Side-chain changes in a minibinder against an ArsR family protein

The target is a regulatory protein of the ArsR family from Desulfurobacteriaceae. Its site has two parts: a loop presenting a phenylalanine and a valine among polar neighbours, and a helical surface rich in basic side chains, serine and glutamine.

Target sequence: MDETCQKFYEKYNEYARLFEILSNPIRIGIIVMLAKGPKRPKEIREKLGVPQSLLSQHASILREMGIIEKVDRFNVKSPCRLKNPRVLEILKAAGIEF

The starting binder is a helical protein of 81 residues: SISKAEVQRNLNRFIDQVDLIQDEDIRAEAQRDLRDVQRKLDAASTQVEFEAVFRLLFRVFRKFEDALAIAADAQEAAQNQ

Co-folded model of the target and the binder:
């Protein structure tokens, strides 16, 4: 791949990663729940019907991408919240109502 | 900017959560890592050092996050009986 092609793909890599992150129903579910305000991990697990380890895995992905954060990052029971709510605009455009 | 006292407070809160881990080997490993953090904090004297120790503390917290969540759930279930 020549340098011109490399620069083209690098330009869109960030956007492509965002859509990859959003291509999972558990991660969409987490984001939709947090659209209504901070939620504790137990609330998220119970609503989505997933075990703690699966929630932890998907929440970690969203945190690394800067989509969600813990209100208190040294408290395992701390609520999570949306860090940058622009992801909601994408989901709304896709047809999700909040 | 984070102070030495703020890092110490978060370290102490993390220690309290680790004490609830039921798996003896995991708990001991977390306690060893936290003793290392405490040692580094005690030796720290500059803002750059406080920030470095704070980042280390967060990395340790992430390492044990699943075990901490399991312990917190077990504690809550016991309290509801």
């Amino acid at each position: 791949m020549d340098e011109t092609c490399q620069k083209f793909y690098e330009k869109y890599n960030e956007y492509a990663r965002l859509f990859e992150i959003l291509s999972n129903p558990i991660r969409i579910g987490i984001i939709v729940m947090l659209a209504k305000g901070p939620k504790r991990p137990k609330e998220i697990r119970e609503k989505l019907g997933v075990p703690q380890s699966l929630l932890s895995q998907h929440a970690s992905i969203l945190r690394e991408m800067g989509i969600i954060e813990k209100v208190d990052r040294f408290n395992v029971k701390s609520p999570c919240r949306l860090k940058n709510p622009r992801v909601l605009e994408i989901l709304k455009a896709a047809g999700i109502e909040f | 900017s984070i102070s030495k006292a703020e890092v110490q407070r978060n370290l102490n809160r993390f220690i309290d959560q680790v004490d609830l881990i039921q798996d003896e080997d995991i708990r001991a490993e977390a306690q060893r890592d936290l003793r290392d953090v405490q040692r580094k904090l005690d030796a720290a004297s500059t803002q750059v050092e406080f920030e470095a120790v704070f980042r280390l503390l967060f990395r340790v917290f992430r390492k044990f996050e699943d075990a901490l969540a399991i312990a917190a759930d077990a504690q809550e279930a016991a309290q509801n009986q």

All structures and binding effects here are computed predictions, not measurements.

At the start, binder helices 1 and 3 surround the target's loop residues Phe74 and Val76. Helix 3 continues across the helical surface, pairing acidic side chains with the target's Arg63, Arg45 and Lys42. Each step is compared with the parent, the best design so far.

The first step is F61D. Binder Phe61, on helix 3, lies against the target's Phe74, Asn75 and Val76. Predicted binding is down against the parent, and the change is dropped. The variant cannot be placed reliably, so its contacts are unknown, but a short carboxylate is probably a poor substitute for a ring covering two hydrophobic side chains.

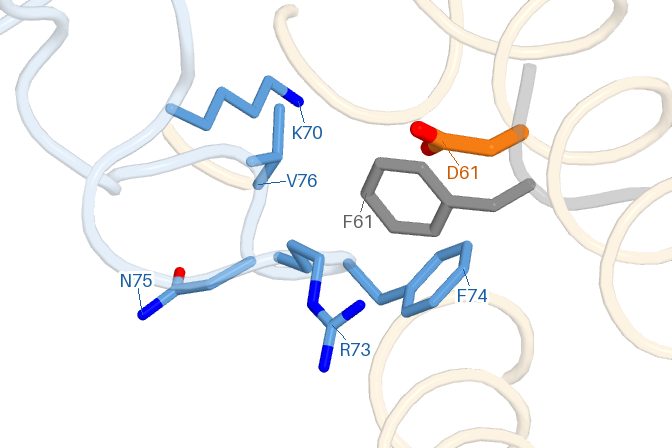
F61D is shown near target residues including Phe74, Asn75 and Val76, with the old side chain gray, the new one orange and the target's residues blue. Only one of the repeated predictions is pictured each time, with dashes for its possible hydrogen bonds; some don't hold up in repeat predictions, and the text doesn't count them.

L57F enlarges a binder leucine one turn earlier, which touches target Phe74. The binding prediction is weaker than the parent's. No dependable complex emerges; the space beside Phe74 may be too tight for another ring.

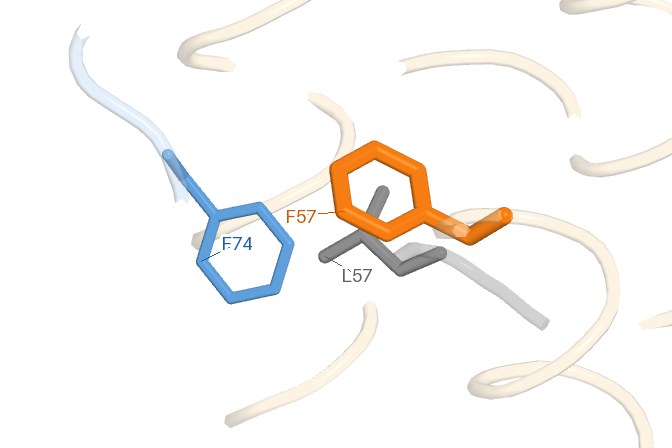
L57F is shown beside target Phe74.

F61Y/R62A adds a hydroxyl to the binder's loop-covering ring and trims binder Arg62, which hydrogen-bonds to target Ser60, pairs with Glu64 and sits near the like-charged Arg63. Together they weaken modelled binding. The docking is uncertain. Burying a hydroxyl could be costly, though this step cannot separate the two changes.

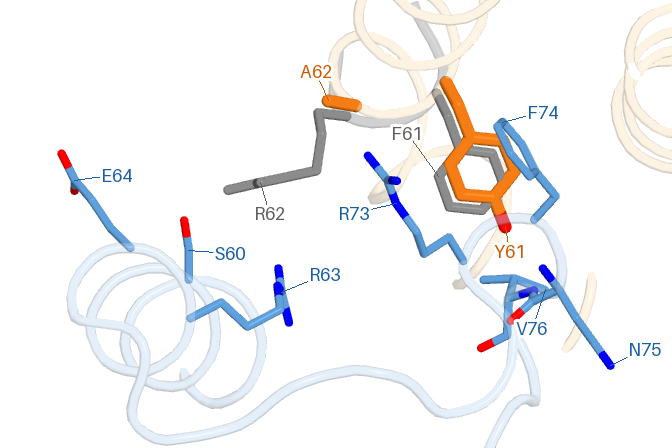
F61Y/R62A is shown with target Ser60, Arg63, Glu64 and Arg73 through Val76.

F61V/D73Y shrinks the same ring and replaces binder Asp73, the helix 3 partner of target Arg45. Computed binding falls below the parent's, with no settled arrangement to inspect. Lost loop packing, a lost salt bridge or both could be responsible.

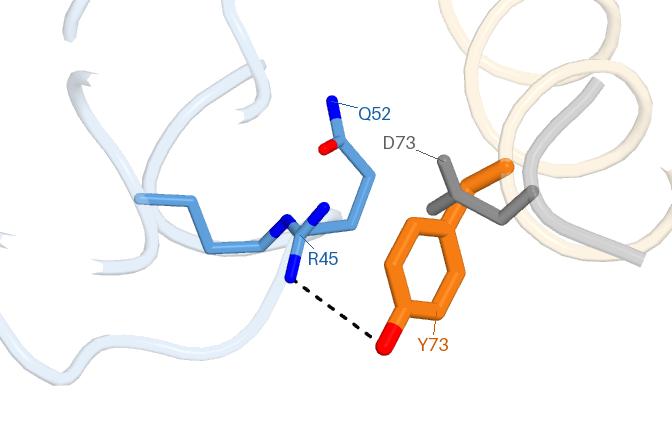
D73Y is shown with target Arg45 and Gln52.

A69R lengthens binder Ala69, which rests against target Gln52 from helix 3. Binding is predicted to weaken. The variant's placement is unreliable, but arginine would plausibly crowd this close approach and bring positive charge near target Arg45.

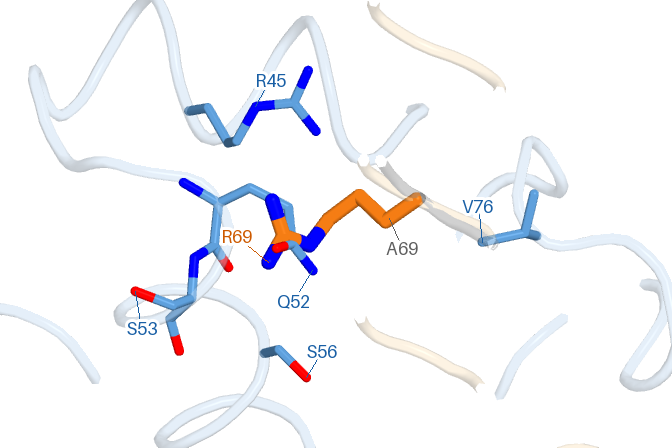
A69R is laid onto the parent's pose, with target Arg45, Gln52, Ser53, Ser56 and Val76.

E65L replaces the binder glutamate on helix 3 that forms a salt bridge with target Arg63. It lowers predicted binding. There are no trustworthy new contacts to read, although leucine cannot keep that charge pair, which may account for the loss.

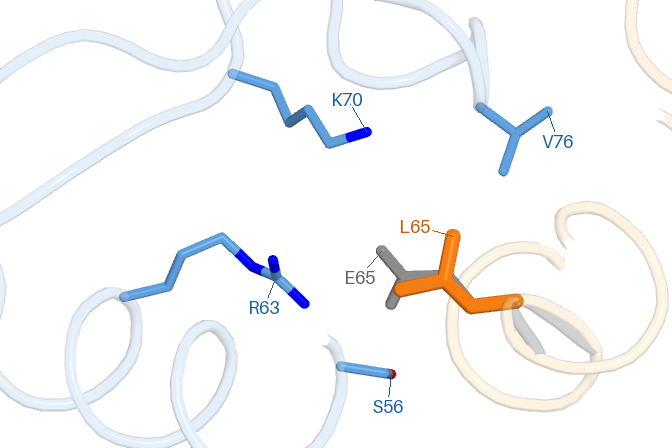
E65L is laid onto the parent's pose, with target Ser56, Arg63, Lys70 and Val76.

R62T changes only the binder arginine facing target Ser60, Arg63 and Glu64. Predicted binding is about flat against the parent, which is retained. Threonine just grazes Ser60 and Arg63. Relief from charge repulsion may offset the lost hydrogen bond and salt bridge. This tolerance also hints that tyrosine was the larger problem in F61Y/R62A.

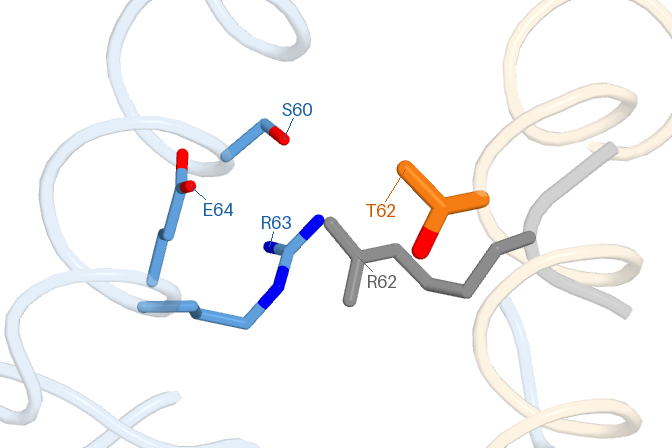
R62T is shown with target Ser60, Arg63 and Glu64.

L57Y/F61H changes two binder residues that meet target Phe74, the second also touching Asn75 and Val76. The computed result is weaker binding than the parent's. Without a reliable structure, I can only suggest that more polar rings fit this hydrophobic cluster poorly, and either change could be responsible.

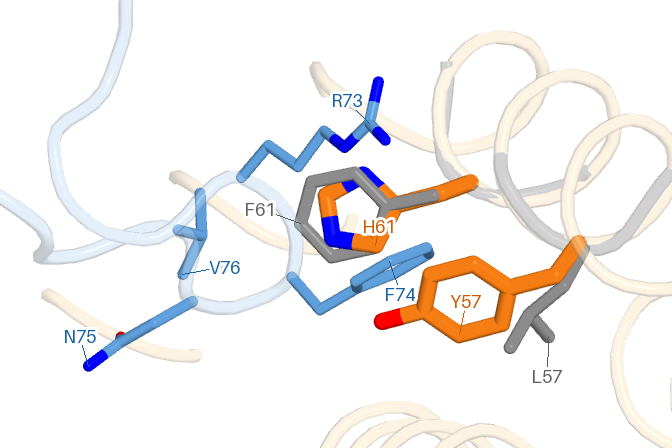
L57Y/F61H is laid onto the parent's pose, with target Arg73 through Val76.

L68F puts a ring where binder Leu68, on helix 3, contacts target Val76. It weakens predicted binding, so the starting design remains the parent. The complex is poorly defined; perhaps the larger, stiffer side chain cannot nestle against valine as leucine does.

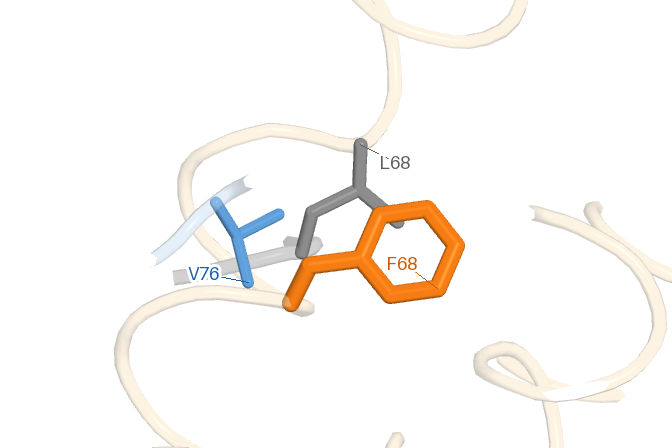
L68F is shown beside target Val76.

R13Q neutralises binder Arg13 on helix 1, which forms a salt bridge with target Asp72. Predicted binding is up by a large margin, and this variant becomes the parent. Gln13 hydrogen-bonds to both Asp72 and the backbone of target Phe74, while binder Asp66 gains packing against target Gln52 and Ser53. The shorter, neutral amide probably suits a loop that also carries Arg73 and Lys77, and may let the whole binder seat more closely.

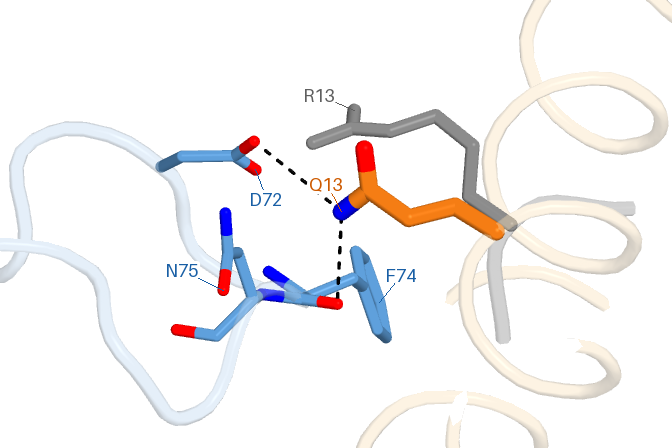
R13Q is shown with target Asp72, Phe74 and Asn75.

F61A/R62N removes the binder ring covering target Phe74 through Val76, along with the arginine that, in this parent, hydrogen-bonds to target Ser60 near Arg63. The prediction is far weaker binding, and the pair is dropped. No convincing complex is found. Given the tolerance of R62T, the missing ring is the likelier cause.

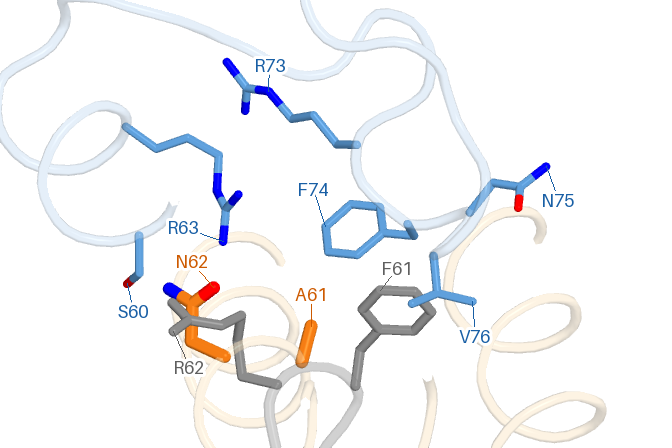
F61A/R62N is shown with target Ser60, Arg63 and Arg73 through Val76.

L57V shortens the binder leucine against target Phe74. It greatly weakens modelled binding. Valine still reaches Phe74, but binder Gln13 exchanges its hydrogen bond to that residue's backbone for simple packing, and binder Asp66 loses both its hydrogen bond and its packing with target Gln52. The shorter, beta-branched side chain seems to shift how the binder sits, with effects well beyond its neighbours.

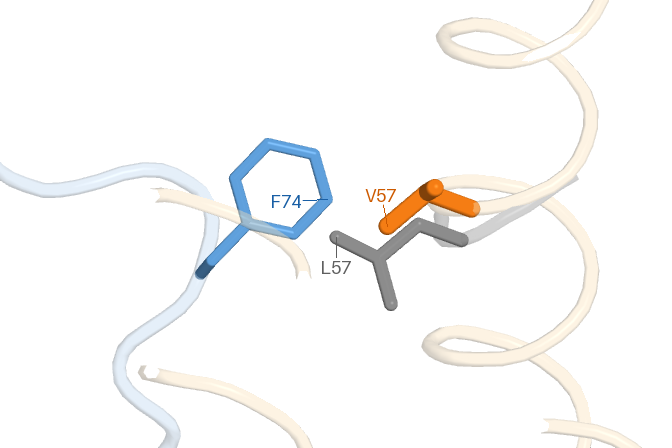
L57V is shown beside target Phe74.

F61M substitutes a flexible hydrophobic chain for the binder ring on target Phe74, Asn75 and Val76. Computed binding is far down against the parent, and the docking is unresolved. Hydrophobicity alone appears insufficient here; the ring's broad, flat shape probably matters too.

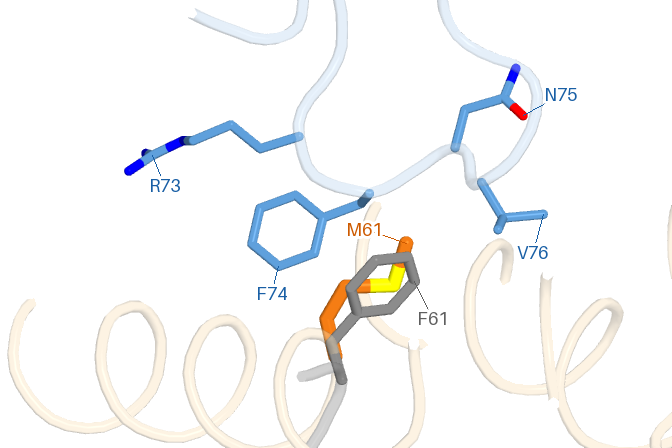
F61M is shown with target Arg73 through Val76.

Q17V replaces binder Gln17 on helix 1, whose amide hydrogen-bonds to the backbone of target Phe74 and Val76. Binding is predicted to be much weaker than the parent's. The variant has no dependable placement, but a valine side chain cannot make those bonds, which likely hold the loop in register.

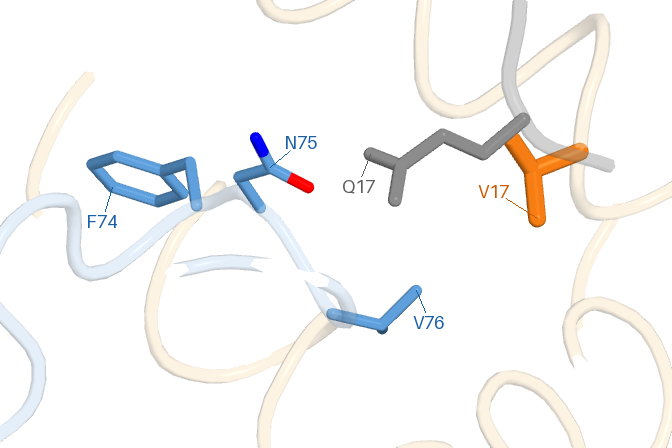
Q17V is shown with target Phe74, Asn75 and Val76.

D73A/E76D alters two binder acids late in helix 3: Asp73 pairs with target Arg45, and Glu76 with target Arg40 and Lys42 in this parent. The changes sharply weaken predicted binding. New contacts cannot be assigned. Removing one charge and shortening the reach of the other may loosen this end of the interface, though their shares are unknown.

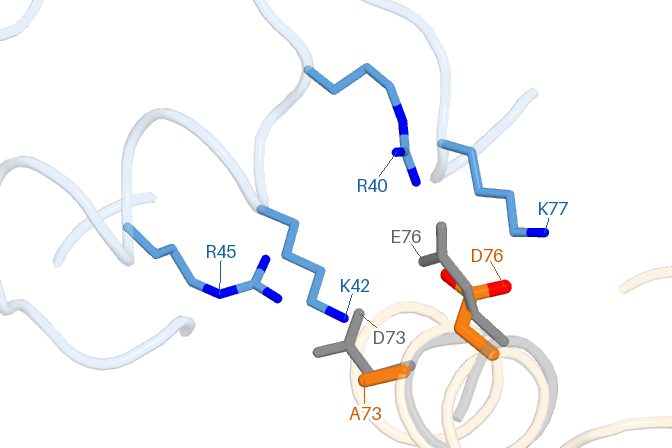
D73A/E76D is laid onto the parent's pose, with target Arg40, Lys42, Arg45 and Lys77.

Q17T puts a small polar residue in place of the binder glutamine that holds the target's Phe74 and Val76 backbone. Modelled binding drops far below the parent's, again without a reliable complex. Threonine can hydrogen-bond, so this result and Q17V together suggest that glutamine's length and amide are what count.

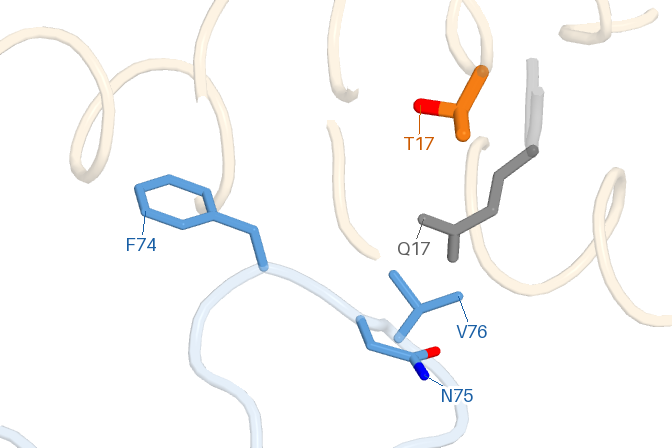
Q17T is shown with target Phe74, Asn75 and Val76.

F58L reduces binder Phe58 on helix 3, which lies against target Arg73 and Phe74. The binding prediction improves on the parent, and the change is carried forward with R13Q. Leucine touches the same two residues, while binder Gln13 loses its bond to the Phe74 backbone. The contacts do not explain the gain, though a smaller side chain might ease crowding.

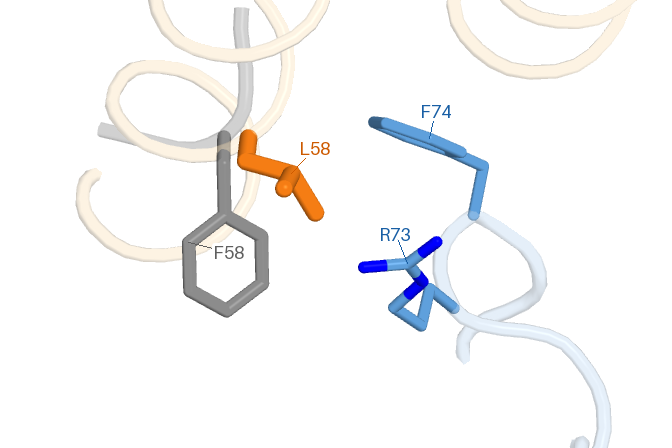
F58L is shown with target Arg73 and Phe74.

F14V/F54I replaces two binder rings: Phe14 on helix 1 has no consistent target contact, and Phe54 on helix 3 now touches target Arg73 and Phe74. The pair improves predicted binding and is kept. Val14 and Ile54 both contact Phe74, binder Gln13 regains its backbone hydrogen bond, and binder Leu58 no longer touches Arg73. Smaller aliphatic side chains may shape a better pocket for the target's ring, but neither change can be credited alone.

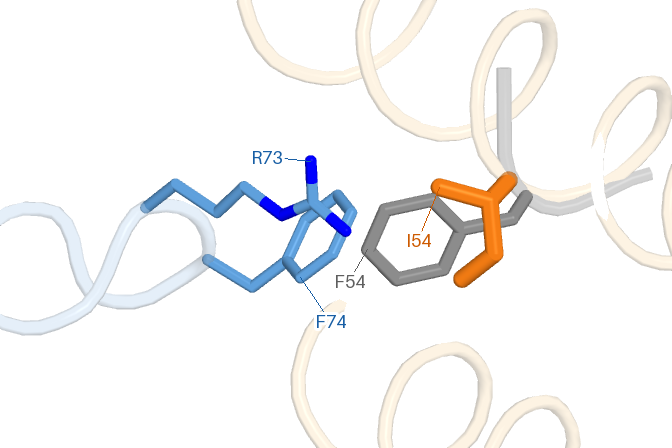
F54I is shown with target Arg73 and Phe74.

The best design overall is R13Q/F14V/F54I/F58L, with a confidently modelled interface and far better predicted binding than the start: SISKAEVQRNLNQVIDQVDLIQDEDIRAEAQRDLRDVQRKLDAASTQVEFEAVIRLLLRVFRKFEDALAIAADAQEAAQNQ

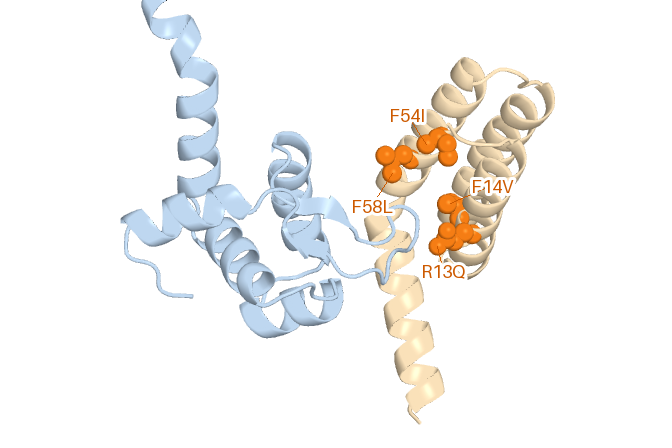
The final complex is shown with the target pale blue, the binder pale orange and the R13Q/F14V/F54I/F58L side chains as orange spheres.

The predictions favor a binder that encloses target Phe74 in a fitted pocket. On the binder, that means phenylalanine at 61, leucine at 57, and aliphatic side chains at 14, 54 and 58, with Asn10 alongside. Glutamines at 13 and 17 hydrogen-bond to the loop's backbone, and Leu68 covers target Val76. Farther along helix 3, the favored design keeps Asp66 against target Gln52 and Ser56, a small residue at 69, and acids at 73 and 76 facing target Arg45, Lys42 and Lys77. Binder position 62 tolerates threonine, while glutamate is preferred to leucine at 65, although its salt bridge is absent from the final model.

The predictions argue against replacing binder Phe61, even with methionine, against shortening Gln17 or Leu57, and against rings at 57 or 68. They also disfavor arginine at 69 and trimming the acidic pair that meets the target's basic surface.